Mutating a minibinder against an Immunity protein 35 domain-containing protein

The target, an Immunity protein 35 domain-containing protein: MSYHLAVWEGPRPVDDNAAQAAFARLRTEYLGGRRRIRASPLIEQYISQLLARWPDLGSDAEDDEDDIPWSDGPLIDNASGPLFYFGVVYSKYEEATEFAVDHARALGLVCFDPQTGRLAP

The starting minibinder: SMTEKELRKELRKELIKLKKEVLDSSIPTFQSVRKMQELVADGDFEKMREVLEEFIEEHGGDSEEISEILKKIYNLLFNN

Computed backbone of the complex, before any changes:
């Protein structure tokens, strides 16, 4: 079982319900499988920050790293245009989600938790 | 035989290749590969075998590249 976060570039939703609606629309538009678009530069920068903390799946550094939190990867393949939707293994989710939320906020990205339906600060 | 840790690492490598081959496929196809990655990350190899057999039935003939990747994944899961 994986813990998921949605991170996107765009106007900040006014509340949790607006965030849920925005996520549903963005997921359909950008991760629908028919038209994947290169991740935006800001999303690419965000992914680079995550990979600076933990190596990507399939990298040479992965072979000896037991605490990589990504449940699926490479991370860039989980992004399309302004939307990045990714999973973290449950045994490691607390540190990884805290790091991910903090760095999204620092870059002015929207971060939404679809498990709780909550817009992250 | 392989340890569970070694098996996870080998399956990750092949599933990344498979994901690249299905990047532009239908939503259900791409999401099935992401699900397989999650099952391997969790060590749920029983469910992984079930999902893999269904995926092979639906997509095993889609291309030579996909067929070769699926054959390797099958051997890792069923010959260990």

All structures and outcomes here are computed predictions, not laboratory measurements.

The first variant was A41L, in the binder's second helix, where the alanine rested against the target's S71. In the predictions, it appeared to compromise binding severely, and it was dropped. The binder could no longer be placed on the target with confidence. A branched, greasy side chain may fit poorly beside that serine, though there were no reliable contacts to check.

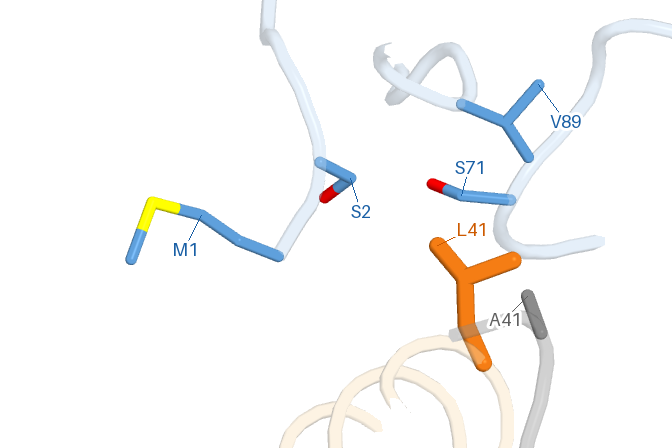
A41L near the target's M1, S2, S71 and V89, with the old side chain in gray, the new one in orange and target residues in blue. Dashes in these pictures mark polar contacts in a single prediction; the text follows the consensus of the predictions, so the two can differ.

Next came R34Y, in the same helix. The binder's R34 formed a salt bridge with the target's D72, lay against N78 and hydrogen-bonded to the backbone of Y85. Predicted binding went down sharply, so the arginine stayed. Again no trustworthy binding position emerged. Tyrosine has no positive charge to offer D72, and its rigid ring probably could not follow the arginine's path.

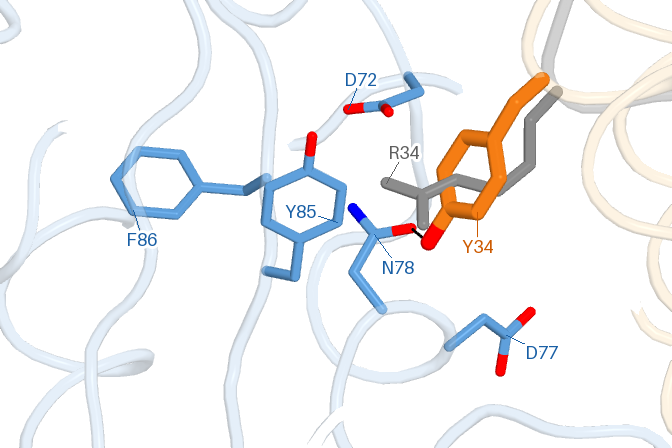
R34Y with the target's D72, D77, N78, Y85 and F86.

K20P replaced a lysine in the binder's first helix that paired with the target's D77. When it was modeled, the complex was destabilized, and the mutation was discarded. Proline made no lasting contact, the binder's K19 lost its salt bridge to the target's D72, and the binder's F30 took over from L23 against D77. The lost charge pairs likely mattered, and proline may also have strained the helix.

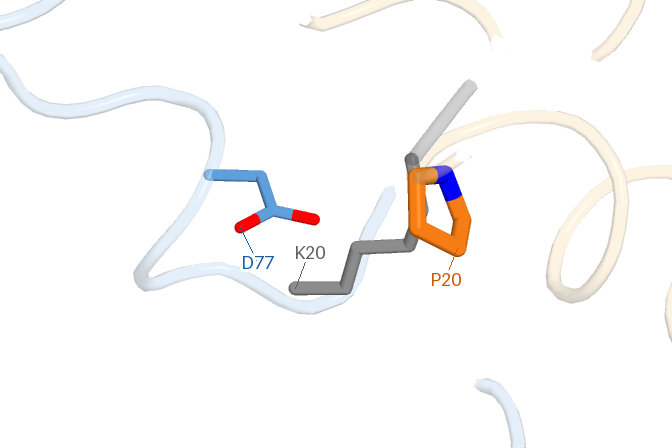
K20P beside the target's D77.

R34M again changed the binder arginine that touched the target's D72, N78 and Y85. It was expected to weaken the complex and was not kept. Methionine only grazed those residues, and the binder's K19 lost its bridge to D72 as well. A long, flexible side chain was apparently not enough without arginine's charged, hydrogen-bonding tip.

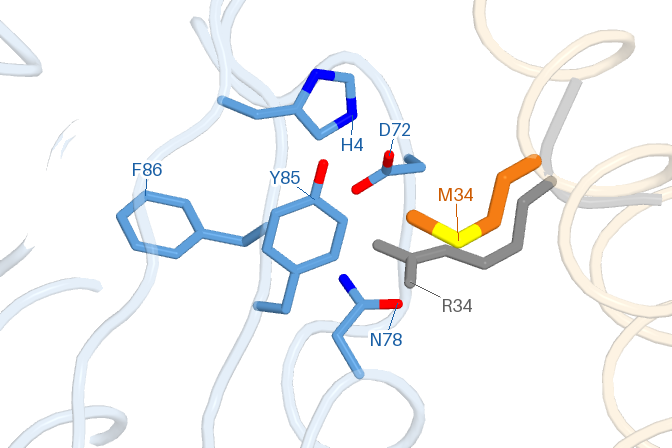
R34M with the target's H4, D72, N78, Y85 and F86.

K13R changed a lysine in the binder's first helix that had no regular contact with the target. Predicted affinity stayed about level, and the starting design remained the best so far. The arginine found no steady partner either, which probably explains why the swap mattered so little.

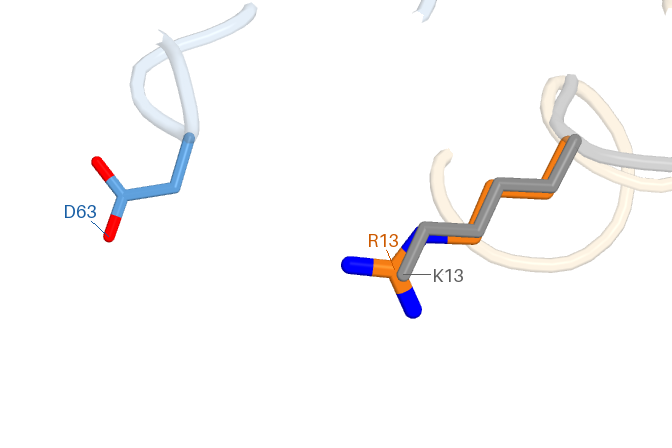
K13R and the target's D63.

A41R returned to the binder alanine that sat against the target's S71. In the model it appeared to boost binding, and this variant became the best design so far. The arginine still touched S71, but also reached V89 and hydrogen-bonded to the backbones of E65, I68 and W70. Elsewhere, the binder's R8 gained a salt bridge to the target's E65 and K19 settled against D77, while I16 left L57. A long side chain with a polar end seemed able to use backbone groups beyond alanine's reach.

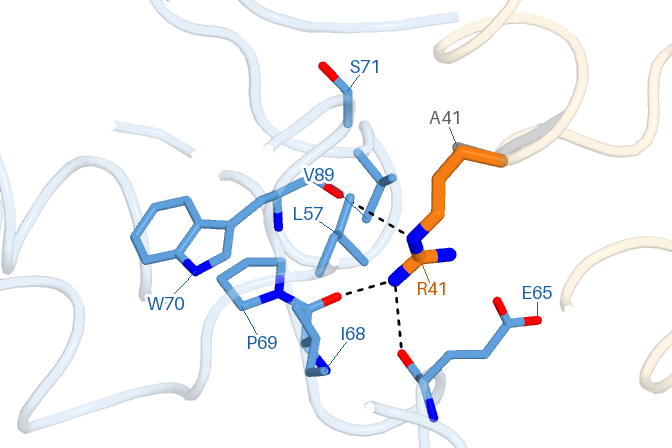
A41R among the target's L57, E65, I68, P69, W70, S71 and V89.

On that background, K20L replaced the binder lysine paired with the target's D77. Computed binding went down steeply, and the lysine was retained. Leucine made no stable contact, and the binder's K19 slipped off D77, although R12 now touched the target's E65. Leucine suits a helix well, so the missing salt bridge was the likeliest common cause of the losses with leucine and proline.

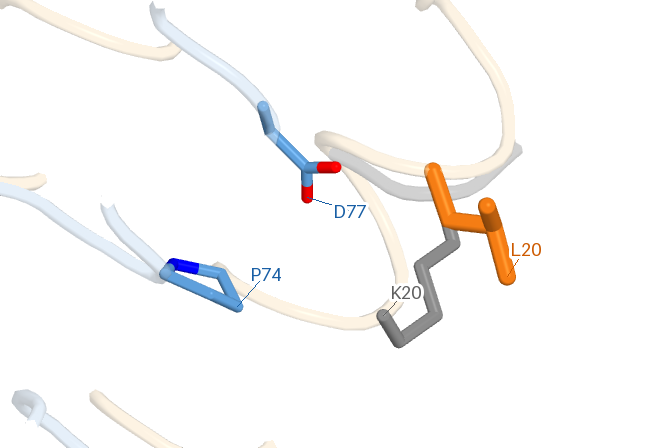
K20L near the target's P74 and D77.

R34K shortened the binder side chain that bridged to the target's D72 and hydrogen-bonded to N78 and the Y85 backbone. When it was modeled, the complex was strongly destabilized, and it too was set aside. Lysine kept the bonds to D72 and N78 but missed Y85, and the binder's K19 lost its own hydrogen bond to N78. The site seemed to need arginine's broad guanidinium group, which can serve several partners at once. The contacts did not explain why so conservative a change cost so much.

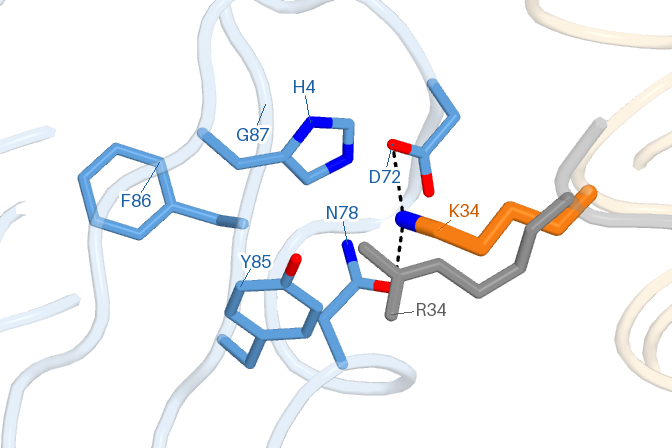
R34K with the target's H4, D72, N78, Y85, F86 and G87.

I27E, early in the binder's second helix, replaced an isoleucine lying against the target's L31 and G32. It was expected to strengthen the complex, and it joined A41R in the best design so far. The glutamate stayed against L31 and added a salt bridge to the target's R27. This edge of the site is rich in arginine, so a negative charge plausibly suited it better than a purely hydrophobic group.

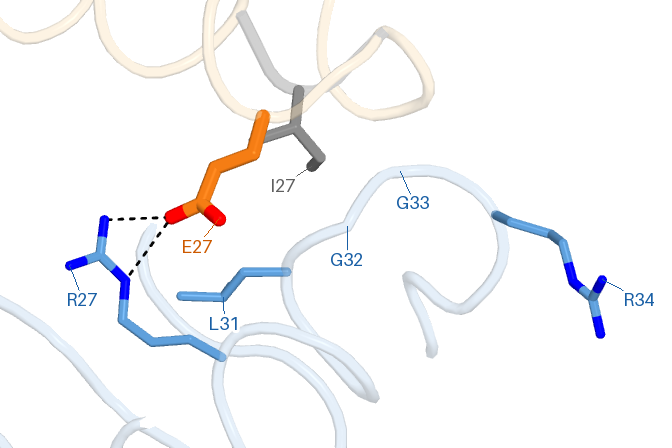
I27E with the target's R27, L31, G32, G33 and R34.

S25E changed a binder loop serine that only brushed the target's G33. Predicted affinity was roughly level with the best design so far, and the mutation was left out. The glutamate skimmed the target's G33 and R34 without forming a salt bridge, while the binder's L23 and E27 came to rest on the target's R36 and R27. Merely placing an acid near arginines was apparently insufficient.

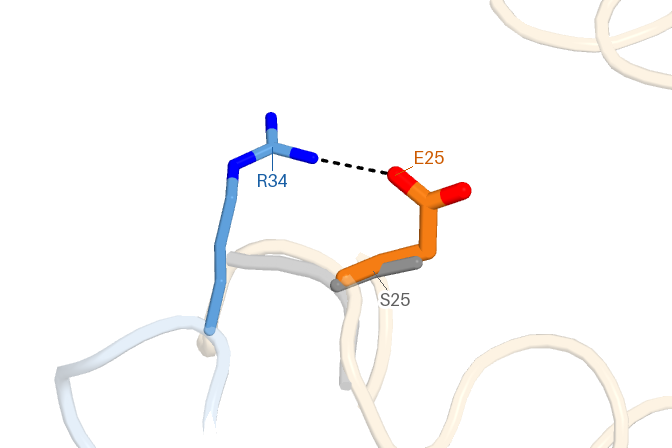
S25E beside the target's R34.

R41E reversed the charge of the binder arginine that touched the target's V89 and bonded to the backbones of E65, I68 and W70. In the predictions it appeared to be neutral, so the arginine stayed. Glutamate gave up those bonds and lay against L57 and S71 instead. The binder lost salt bridges from R8 and K19, but its E38 gained a backbone hydrogen bond to the target's S71, and its R12 and R34 touched G58 and Y85. This rearrangement may have compensated, and it suggested that positive charge was not essential at position 41.

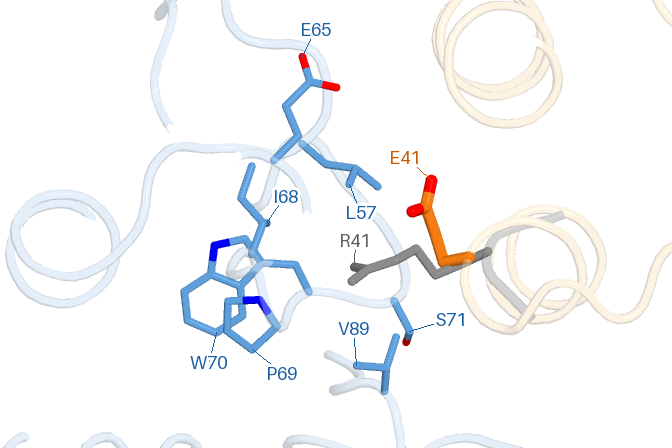
R41E among the target's L57, E65, I68, P69, W70, S71 and V89.

R41K put lysine in place of the same arginine, with its hold on the target's V89 and the loop backbone around I68. Modeled binding stayed put, and the change was not adopted. Lysine kept V89 and the bonds to E65 and I68, missing W70, while the binder's R8 gained a bridge to the target's D66. It was probably long and polar enough to do much the same job.

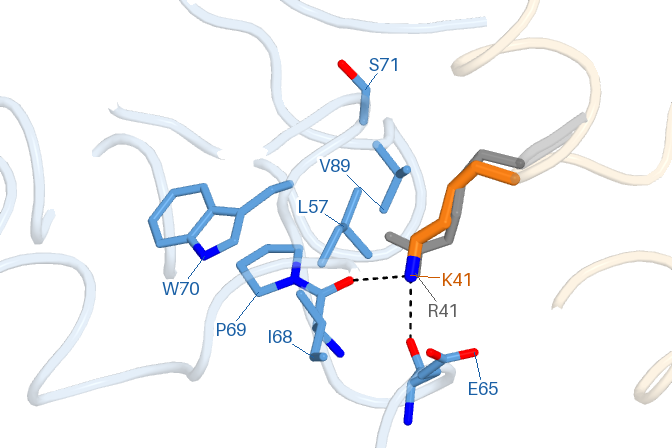
R41K among the target's L57, E65, I68, P69, W70, S71 and V89.

The next variant combined K5R and Q31F. In the binder's first helix, K5 paired with the target's D64, and in the second, Q31 made only glancing contact with the target's R27 and Y85. When the pair was modeled, the complex was stabilized, and both were carried into the best design so far. The new arginine bridged to D66, and the phenylalanine nestled against the target's R27, L31 and Y85, as the binder's E27 shifted from L31 to G32. An aromatic ring plausibly suited that partly hydrophobic patch, but neither mutation was tested alone, so the gain belonged to the pair.

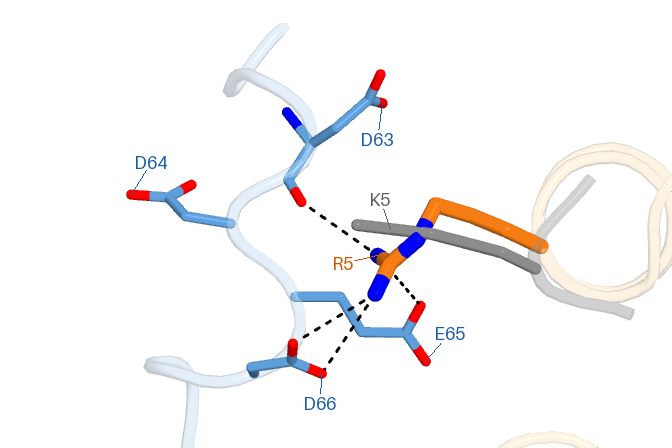
K5R, made together with Q31F, near the target's D63, D64, E65 and D66.

R34W and R41F were then made together. The binder's R34 held the target's D72, N78 and Y85, while R41 touched L57, S71 and V89, bonded to the nearby loop backbone and bridged to E65. The pair was expected to weaken the complex greatly and was discarded. No dependable arrangement of the two proteins emerged. Bulky rings probably could not replace these polar networks, though the cost could not be divided between them.

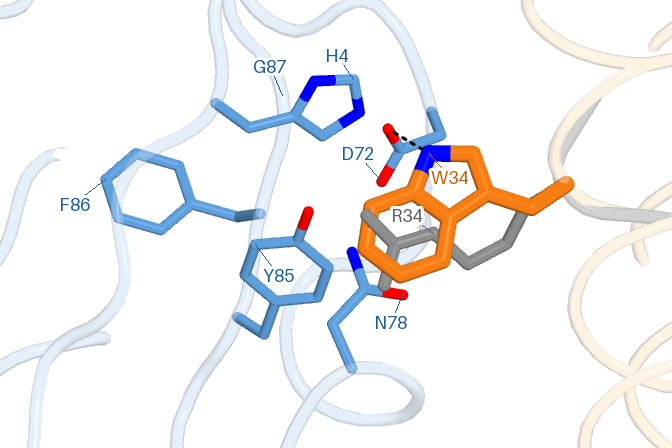
R34W, made together with R41F, near the target's H4, D72, N78, Y85, F86 and G87.

Another variant paired R41N with L52I. The binder's R41 spanned the target surface from L57 to V89, whereas L52, in the third helix, had no consistent target contact. Predicted affinity fell far below the best design so far, and neither mutation was kept. Asparagine reached only S71, bonding to its backbone, and isoleucine stayed out of the interface. The binder's K19 lost its bridge to the target's D72, R34 no longer lay against N78, and R8 switched from E65 to D66. The contacts pointed toward position 41 as the likelier cause.

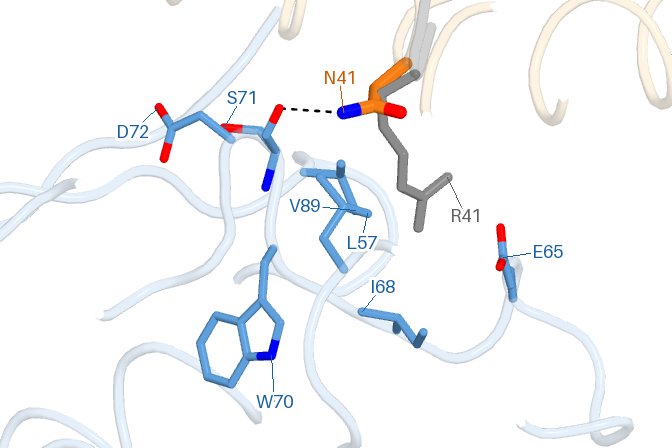
R41N, made together with L52I, among the target's L57, E65, I68, W70, S71, D72 and V89.

R41N was then made alone, again replacing the arginine bonded to the target's E65, I68 and W70. In the model it appeared to compromise binding badly and was dropped. Asparagine bonded only to the S71 backbone, and the binder's K19 and R34 suffered the same losses as before, so L52I was not needed for a large decline. Since arginine, lysine and glutamate all served here while leucine and asparagine fared poorly, the position seemed to favor length together with a charged tip.

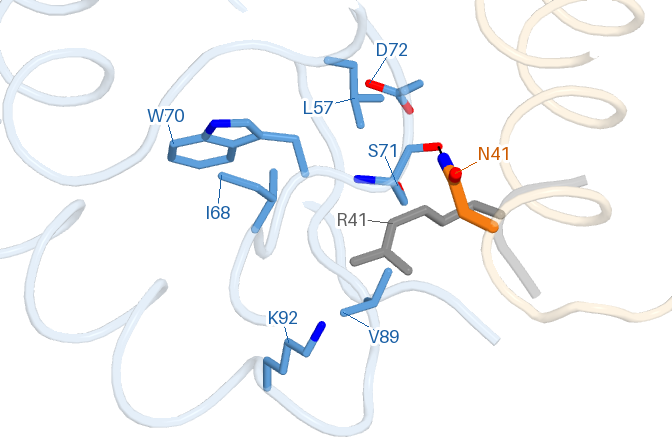
R41N with the target's L57, I68, W70, S71, D72, V89 and K92.

D42Y replaced an aspartate in the binder's second helix that hydrogen-bonded to the backbone of the target's M1. Computed binding stayed about where it was, and the aspartate remained. Tyrosine kept that bond, added others to S2 and the Y90 backbone, and lay against M1 and V89. The binder's E38 traded its bond to the target's H4 for bonds to S2 and moved away from the like-charged D72, while the binder's D24 lost its bond to R36. Gains and losses may have canceled out.

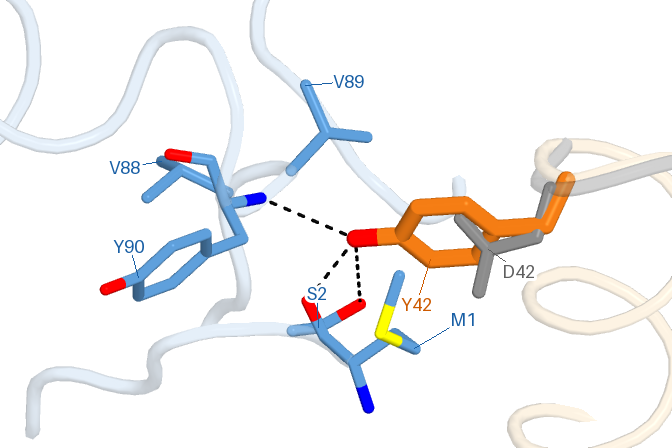
D42Y with the target's M1, S2, V88, V89 and Y90.

R5K and R41K together replaced the binder arginines that bridged to the target's D66 and E65, respectively. When they were modeled, the complex was essentially unaffected, and both arginines were retained. K5 scarcely touched the target's D63, while K41 kept V89 and the backbone bonds to E65 and I68. The binder's R8 picked up D66, perhaps covering for the lost bridge. This hinted that Q31F had mattered more than K5R earlier, without isolating it.

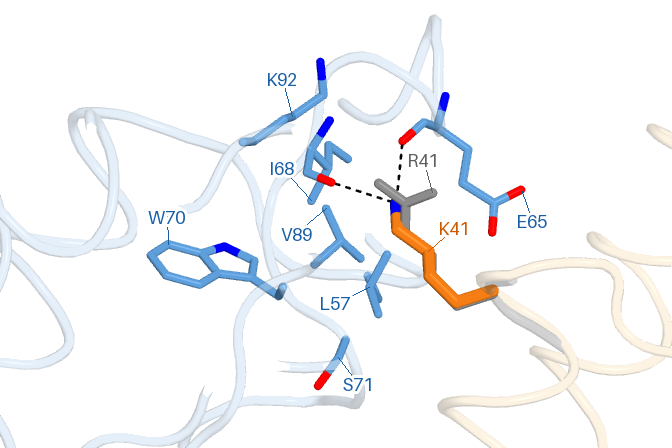
R41K, made together with R5K, among the target's L57, E65, I68, W70, S71, V89 and K92.

The best design overall carried K5R, I27E, Q31F and A41R. It was predicted to bind far better than the starting design, with a confidently modeled interface.

The final sequence: SMTERELRKELRKELIKLKKEVLDSSEPTFFSVRKMQELVRDGDFEKMREVLEEFIEEHGGDSEEISEILKKIYNLLFNN

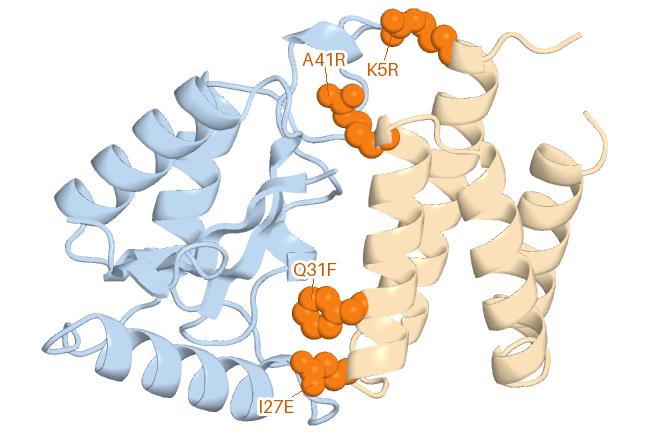
The whole final complex, with the target in pale blue, the binder in pale orange and side chains that differ from the start as orange spheres.

For this target, the predictions favor positive charge facing the acidic D72 and D77. Binder position 34 called for arginine, which linked D72, N78 and the Y85 backbone, and even lysine was a poor substitute. Position 20 called for keeping the lysine paired with D77. The neighboring K19 was never mutated, but it lost contacts in many of the variants predicted to bind less well. At position 41, the predictions favor a long side chain with a charged end, with arginine reaching the target's backbone at E65, I68 and W70, and lysine or glutamate doing about as well.

At the other edge of the site, the predictions favor glutamate at binder position 27, opposite the target's R27. They also support phenylalanine at 31, against the target's R27, L31 and Y85, although its gain came alongside arginine at 5. Binder positions 13, 25 and 42 tolerated the substitutions tried without benefiting. The predictions argue against replacing the binder's R34, removing the charge at 20, or putting leucine or asparagine at 41.